# Design review: a minibinder against a response regulator receiver protein

The target was a response regulator receiver protein from an unclassified Picosynechococcus, possibly a single domain of it. Its site combined hydrophobic side chains with accessible backbone, much of it in loops.

Target sequence: MPANTCIISNNSEQKAKLAQCFERNALLSTSFPRNLQNIFELAQQSPLLLIVIALKQDPTLSKKICHSLKKNPLTKNTPLILIKKQGLSEDQQLADAYLPDDFSMRDLEQLVRQLTIGY

Starting binder, 86 residues: GPPPASPGFYINPAALVPPDEDEDEDEDEDEDEDEDEEGLSPATRFYRRLYRYYKRVIREAKRQGRPYSKHALYIVRAARAYLRRA

In silico complex, binder last:
């Protein structure tokens, strides 16, 4: 099954938590691209269903990646989740959804359902 | 849908589609093919399941006059494109 879900993260614990959640969903097949070019290459091969950016310690890079994903026709319509430090309320226009870095598995599952289904 | 809990996450309102966008509904009816799963690759079986699932979700939301996810529509269209090439 082709990879249709991308996690960009430099935190191995958080990456494993995200992958564990997505592994429980038969519709999602997870990959860990190193950069934007890897995401674009995956999107050219098959449709992407979800992209998660978990780079909380580097908000400048997170913003740059999100902006680029929203500009590229291959990825602009793919659901984009940005994991960010809790308590920051600035710039809610970078992604389709936001999740604090101490998220629960239940909140993540709920978010993915609402973002992909709409309720 | 689940009741709003205290926000553990935030969804951008621009991610929702109004229920009155349905120009593709008649074109979707030609997807009633027999399900011969033995002859399909795992990827094709996956995208066929995905297509049928999200098409039904969107149809139900439209029937009830509820908005649905912009990404559900994108996923249906992307899966359909993949299946037409397979």
């Amino acid at each position: 099954m082709p990879a249709n879900t991308c996690i960009i993260s430099n935190n191995s614990e958080q990456k494993a938590k995200l992958a564990q959640c997505f592994e429980r969903n038969a519709l999602l097949s997870t990959s860990f691209p190193r950069n934007l070019q890897n995401i674009f290459e995956l999107a050219q091969q098959s449709p992407l269903l979800l992209i998660v950016i978990a780079l909380k310690q580097d908000p400048t890079l997170s913003k740059k990646i999100c902006h680029s994903l929203k500009k590229n026709p291959l990825t602009k319509n793919t659901p984009l989740i940005l994991i960010k430090k809790q308590g920051l309320s600035e710039d809610q226009q970078l992604a389709d959804a936001y999740l604090p870095d101490d998220f629960s598995m239940r909140d993540l599952e709920q978010l993915v359902r609402q973002l992909t289904i709409g309720y | 849908g689940p009741p709003p809990a205290s926000p553990g996450f935030y969804i951008n309102p621009a991610a929702l589609v109004p229920p009155d966008e349905d120009e593709d509904e008649d074109e979707d009816e030609d997807e009633d093919e027999d399900e011969d799963e033995e002859g399909l690759s795992p990827a094709t079986r996956f995208y066929r399941r995905l297509y049928r699932y999200y098409k039904r979700v969107i149809r139900e939301a439209k029937r009830q006059g509820r908005p649905y996810s912009k990404h559900a529509l994108y996923i249906v269209r992307a899966a359909r494109a993949y299946l037409r090439r397979a």

The binder's loop from Phe9 to Asn12 ran along target Asp96, Tyr98 and the helix bearing Leu111. Its second and third helices covered target Leu27, Leu49, Pro79 and Leu115 to Ile117. All structures and binding outcomes here were computed, and none was measured. Each variant was made from the best design so far, the incumbent, and replaced it only by ranking better.

## The binder's loop and the patch around target Pro79

The first variant had tyrosine in place of binder Phe9, which lay against target Asp107, Gln110, Leu111 and Gln114. Against the target, this form was predicted to perform on a par with the incumbent. Tyrosine reached target Leu99 and hydrogen bonded to Gln114, perhaps merely trading a bond with water for one with protein.

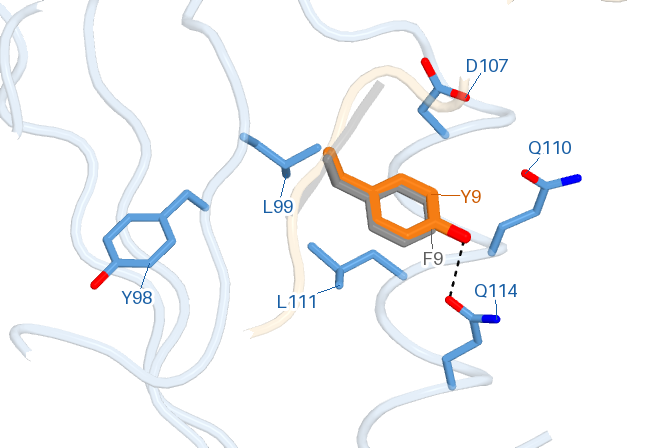
Tyrosine (orange) in place of binder Phe9 (gray), with target residues including Leu99, Leu111 and Gln114 in blue. Dashes in these pictures mark polar contacts in a single prediction; the discussion ignores those that don't recur across predictions.

Next, tyrosine in place of binder Phe9, Phe46 and Pro67 came with phenylalanine in place of His71. Phe46 had touched target Met1 and Leu27, Pro67 had grazed target Gly118 and Tyr119, and His71 had met target Pro79, Leu115 and the Asn77 backbone. The modelled interaction gained strength over the incumbent, and all four mutations were carried forward.

Binder Phe71, on the third helix, settled among target Leu50, Pro79, Ile81, Asp96 and Leu115, a largely hydrophobic patch that plausibly suited a nonpolar ring. Binder Tyr46 hydrogen bonded to target Asn4 and the Leu27 backbone, while binder Tyr67 lay against target Tyr119. No single mutation could take the credit.

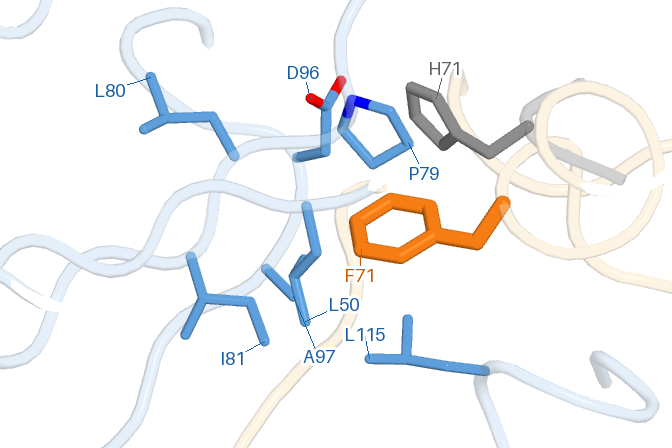
Phenylalanine in place of binder His71, with target Leu50, Pro79, Ile81 and Leu115.

Arginine in place of binder Phe71 then changed the occupant of that patch alone. It seemed to leave predicted affinity far lower, and no reliable complex emerged. The likely cause was the cost of placing a charge among hydrophobic side chains, even with target Asp96 nearby.

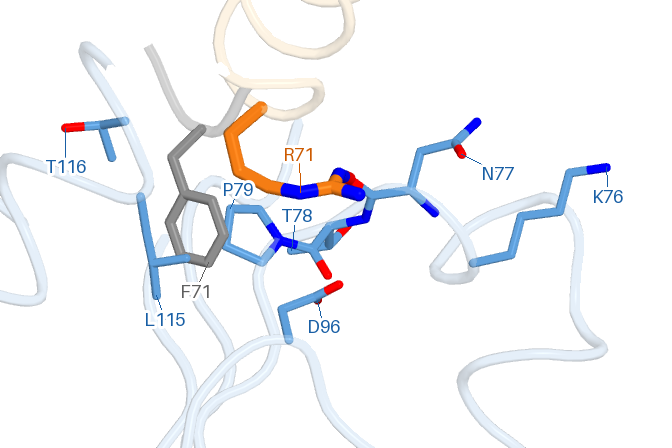
Arginine in place of binder Phe71, with target Pro79, Asp96 and Leu115.

Another variant put phenylalanine in place of binder Leu50, aspartate in place of Tyr54, isoleucine in place of Ala61 and serine in place of Lys70. The leucine had touched target Leu27 and the tyrosine target Ala26 and Thr116; the others lacked lasting contacts. The complex was expected to form far less readily, and its geometry was uncertain. Exchanging an interface ring for a short acid was one plausible cause.

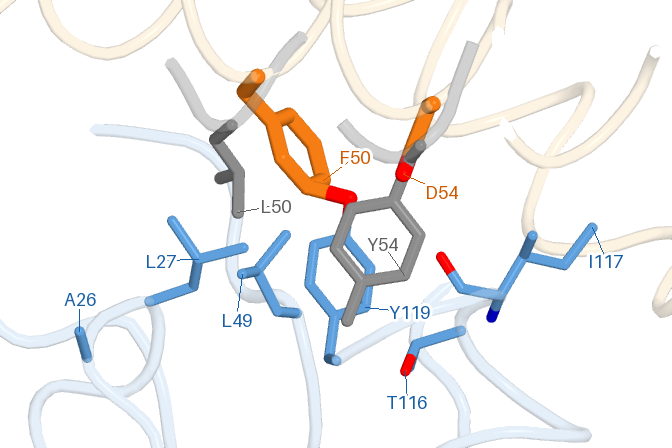
Phenylalanine and aspartate in place of binder Leu50 and Tyr54, with target Ala26, Leu27 and Thr116.

## The target's amino terminus and the surrounding site

Tyrosine was tried in place of binder Ala43, a second-helix residue resting on target Pro2. In the prediction, it left the strength of the interaction essentially alone. The ring also reached target Met1, but covering a chain end may have been worth little.

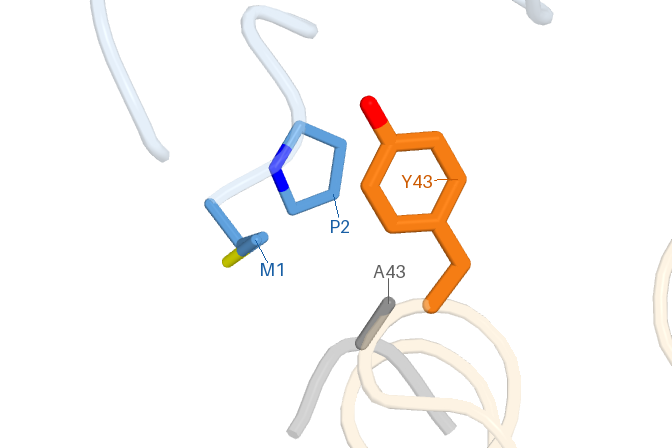
Tyrosine in place of binder Ala43, with target Met1 and Pro2.

Isoleucine in place of binder Leu50 and phenylalanine in place of Tyr54 were combined with histidine in place of Phe71 and Tyr74. Alongside the contacts already described, Tyr74 had hydrogen bonded to target Thr78 and the Leu48 backbone. The bottom line was poorer predicted binding. The binder shifted, its His74 touched only target Asn77, and its His71 bonded to target Asn77 and Asp96 but lost Leu50, Ile81 and Leu115. The new hydrogen bonds apparently did not repay the losses.

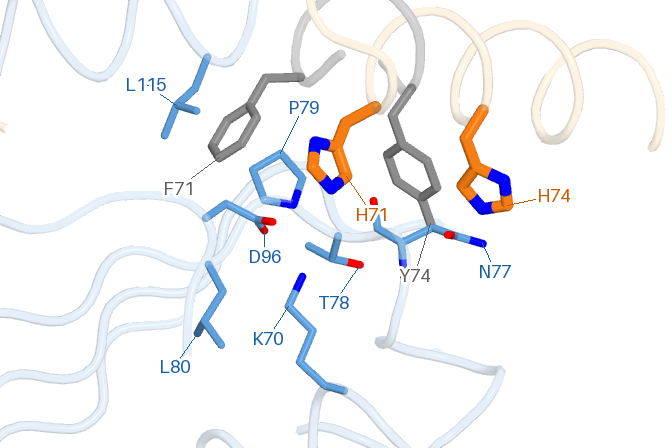
Histidine in place of binder Phe71 and Tyr74, with target Asn77, Pro79 and Asp96.

Arginine in place of binder Pro4 altered a loop position with no settled target contact. This form performed about as well as the incumbent in the model. Arginine found no partner either, which probably explained the tie.

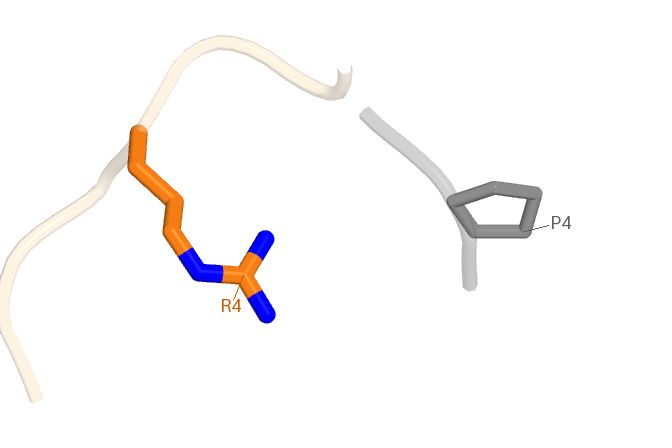
Arginine in place of binder Pro4, with the old binder overlaid on the new pose and no target residue near enough to draw.

The next variant carried tryptophan in place of binder Tyr9, arginine in place of Ala43, glutamate in place of Tyr68 and proline in place of Phe71. Tyr68 had no regular partner; the others had met the target's Leu111 helix, Pro2 and Pro79 patch, respectively. The computed interaction lost much of its strength, and the binder could not be placed with confidence. Proline, which removes the ring and can distort a helix, was one suspect.

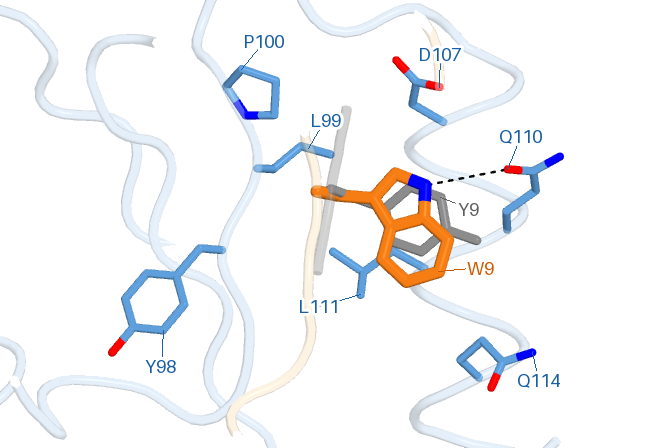
Tryptophan in place of binder Tyr9, with target Leu99, Leu111 and Gln114.

## The binder's helical face

Serine went in place of binder Val57, which leaned from the second helix onto target Ile117. This appeared to leave predicted affinity higher, and the mutation was kept. Serine hydrogen bonded to the backbone of target Thr116, and binder Arg66 to that of target Gly118. A small hydroxyl probably suited the exposed backbone at the end of the target's helix.

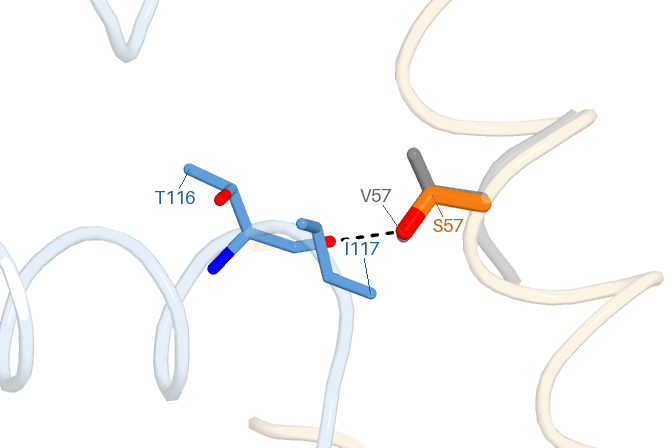
Serine in place of binder Val57, with target Thr116 and Ile117.

With tryptophan in place of binder Ile75, a third-helix neighbour of target Leu49, the complex was expected to form less readily. The ring added target Pro47, but the binder moved: its Tyr46 left target Leu27 and its Asn12 lost a bond to target Ala95, while its Gly8 and Tyr9 gained bonds to target Asp107 and Gln114. The ring may have been too bulky.

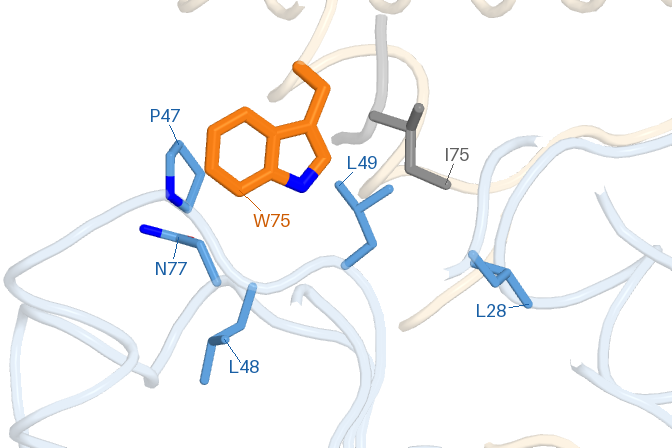
Tryptophan in place of binder Ile75, with target Pro47 and Leu49.

Leucine was then put in place of binder Ala43, which by now only brushed target Met1. The thing to know was that it strengthened the modelled interaction, so it joined the incumbent. Leucine lay against target Ser46, a fit that neither alanine nor the earlier tyrosine had shown. The binder shifted with the same gains and losses elsewhere as in the preceding variant, so those alone could not explain the improvement.

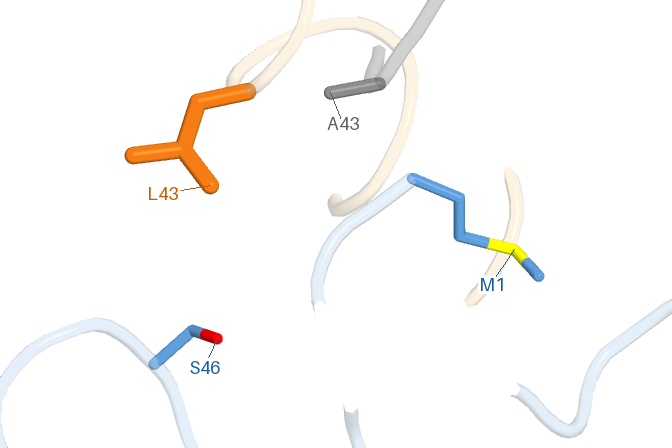
Leucine in place of binder Ala43, with target Met1 and Ser46.

Lysine in place of binder Gly8 came with tryptophan in place of Tyr47, phenylalanine in place of Ser57 and asparagine in place of Phe71. On the target, these had respectively met Asp107, Pro47, the Ile117 backbone and the Pro79 patch. The upshot was far poorer predicted binding. Binder Asn71 retained only target Pro79, and the hydrogen bonds from binder positions 8 and 57 vanished; any of these losses could have contributed.

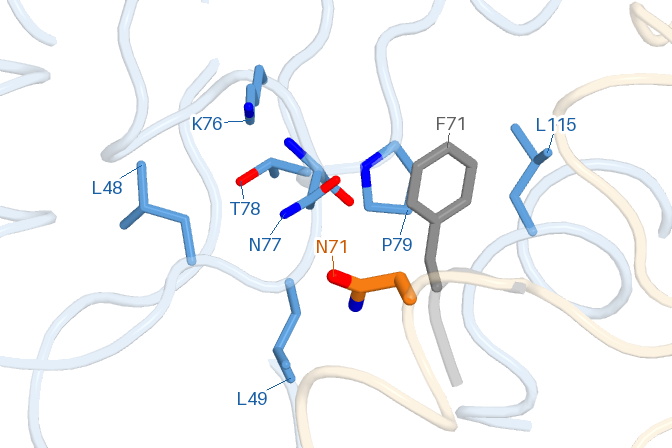
Asparagine in place of binder Phe71, with target Asn77, Pro79 and Leu115.

## Around target Asp96, Leu27 and the interface rim

Valine was tried in place of binder Ala15, a loop residue skimming target Asp96 and Leu115. This form was predicted to perform level with the incumbent. Valine pressed more closely on both, but binder Phe71 lost target Leu115, possibly cancelling the gain.

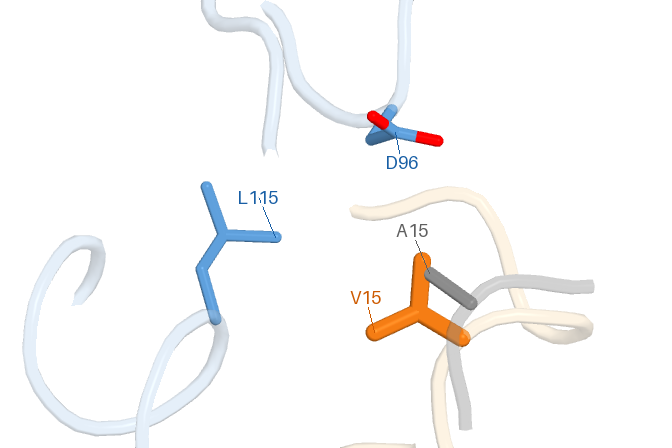
Valine in place of binder Ala15, with target Asp96 and Leu115.

With serine in place of binder Ala14, which had no consistent target partner, the computed interaction roughly kept its strength. Serine only grazed target Gln93, probably too lightly to matter.

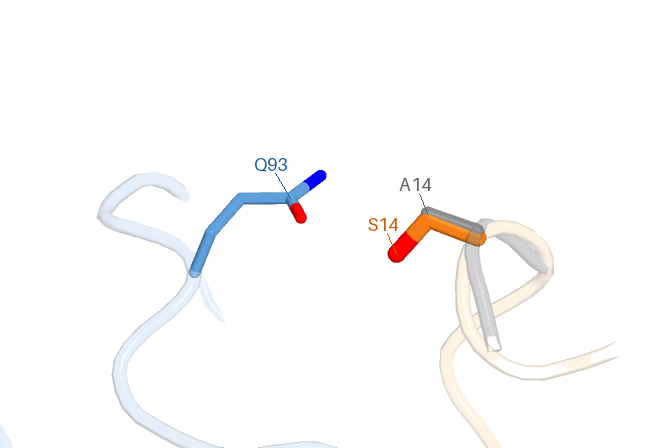
Serine in place of binder Ala14, with target Gln93.

Glutamine went in place of binder Arg49, which lay along target Leu27 and hydrogen bonded to the Ala26 backbone. It seemed to leave predicted affinity lower. Glutamine held neither contact, suggesting that arginine's reach from the second helix mattered.

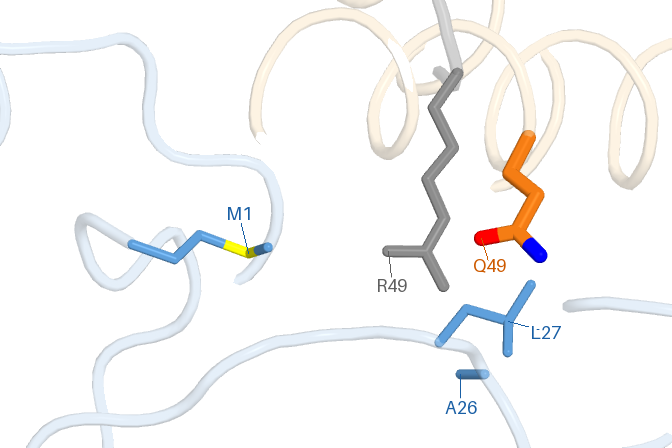
Glutamine in place of binder Arg49, with target Met1, Ala26 and Leu27.

Serine in place of binder Tyr10 was combined with glutamate in place of Arg49, isoleucine in place of Gln64 and aspartate in place of Phe71. Gln64 had no stable contact; the others had covered target Tyr98, Leu27 and the Pro79 patch. The complex was predicted to form much less readily. Binder Ser10 kept the backbone pairing with target Tyr98 and bonded to Glu90, but binder Glu49 disengaged. Binder Asp71 sat near target Asp96, where like charges probably repelled.

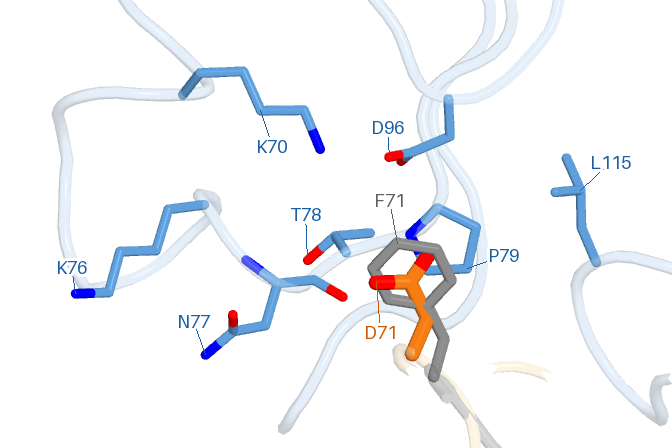
Aspartate in place of binder Phe71, with target Pro79 and Asp96.

Another variant had alanine in place of binder Ile11, glutamine in place of Tyr53, phenylalanine in place of Tyr54 and tryptophan in place of Phe71. On the target, the isoleucine had touched Leu111 and Gln114, both tyrosines Leu27 and Ile117, and the phenylalanine the Pro79 patch. Together the mutations greatly weakened the modelled interaction. Binder Trp71 reached target Leu50 and Ile81, but the pose moved and the other three positions shed contacts, including the bond from binder Tyr54 to the target's Thr116 backbone. Filling the patch was apparently not sufficient.

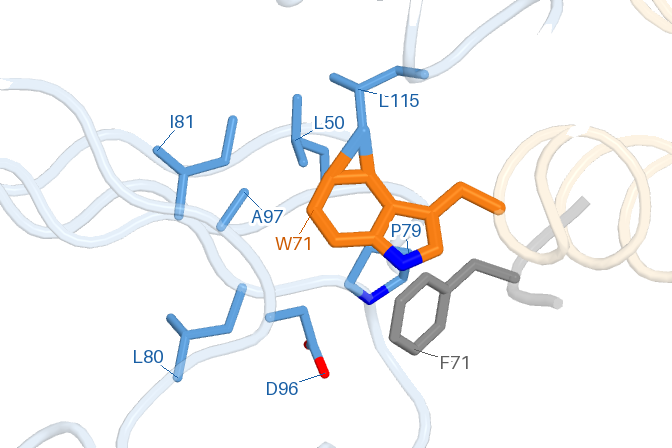
Tryptophan in place of binder Phe71, with target Leu50, Pro79, Ile81 and Leu115.

Lysine was tried alone in place of binder Gly8, whose backbone bonded to target Asp107. The bottom line was poorer computed binding. Lysine touched target Pro100 and formed a salt bridge with Asp102, but the binder shifted and its loop lost hydrogen bonds to target Asp107 and Gln114. Glycine's flexibility may have permitted a better loop fit.

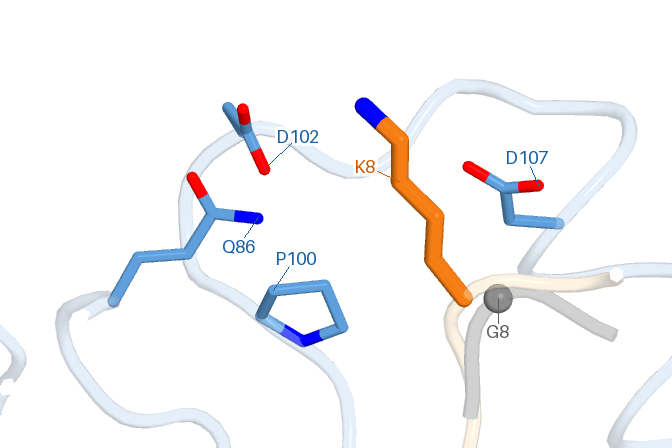
Lysine in place of binder Gly8, with target Pro100, Asp102 and Asp107.

Aspartate in place of binder Glu60 shortened a second-helix side chain with no persistent target contact. This form was predicted to perform on a par with the incumbent, probably because aspartate kept the charge and likewise stayed unengaged.

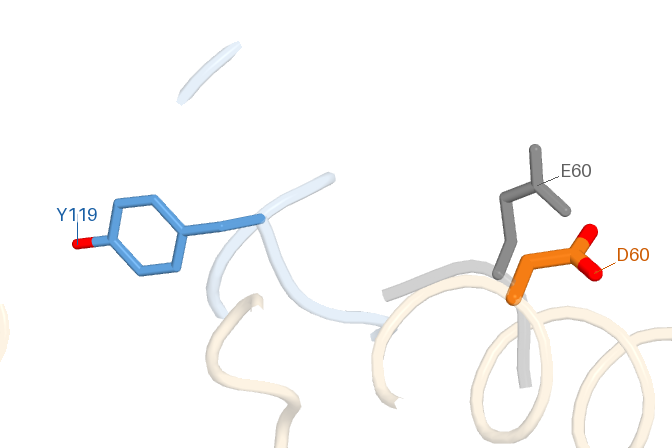
Aspartate in place of binder Glu60, with target Tyr119.

## The whole interface

The best design carried Tyr9, Leu43, Tyr46, Ser57, Tyr67 and Phe71. Its predicted binding ranked far above the starting binder's, with a confidently modelled interface.

Final sequence: GPPPASPGYYINPAALVPPDEDEDEDEDEDEDEDEDEEGLSPLTRYYRRLYRYYKRSIREAKRQGRYYSKFALYIVRAARAYLRRA

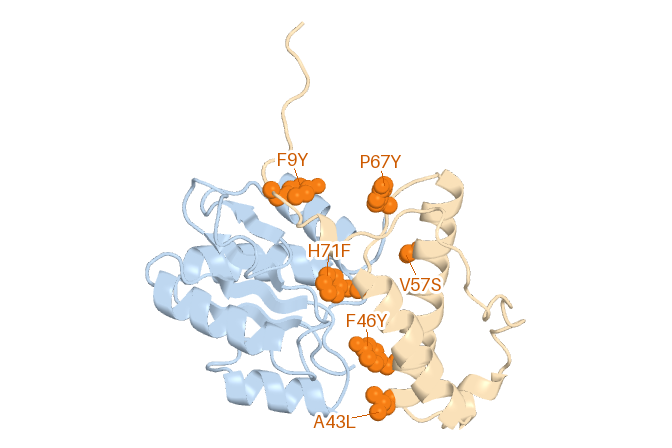
The final complex, with the target pale blue, the binder pale orange and side chains that differ from the start as orange spheres.

The predictions favored phenylalanine at binder position 71, against target Pro79 and Leu115. Every variant that replaced it fared worse, although only arginine was tested alone. On the binder's second helix, single mutations supported leucine at 43 beside target Ser46, a long arginine at 49 reaching the target's Ala26 backbone, and a small serine at 57 bonding to the backbone around target Ile117.

The favored binder loop kept glycine at 8, phenylalanine or tyrosine at 9, and backbone pairing from Tyr10 and Asn12 to target Tyr98 and Asp96. Binder Ile11, Tyr46, Leu50, Tyr53 and Tyr54 supplied further packing, though none was tested separately. Mutations at binder positions 4, 14, 15 and 60 made little difference. The predictions argued against charge at binder position 71, tryptophan's bulk at 75, a shorter side chain at 49, and lysine at 8, even with the salt bridge it offered.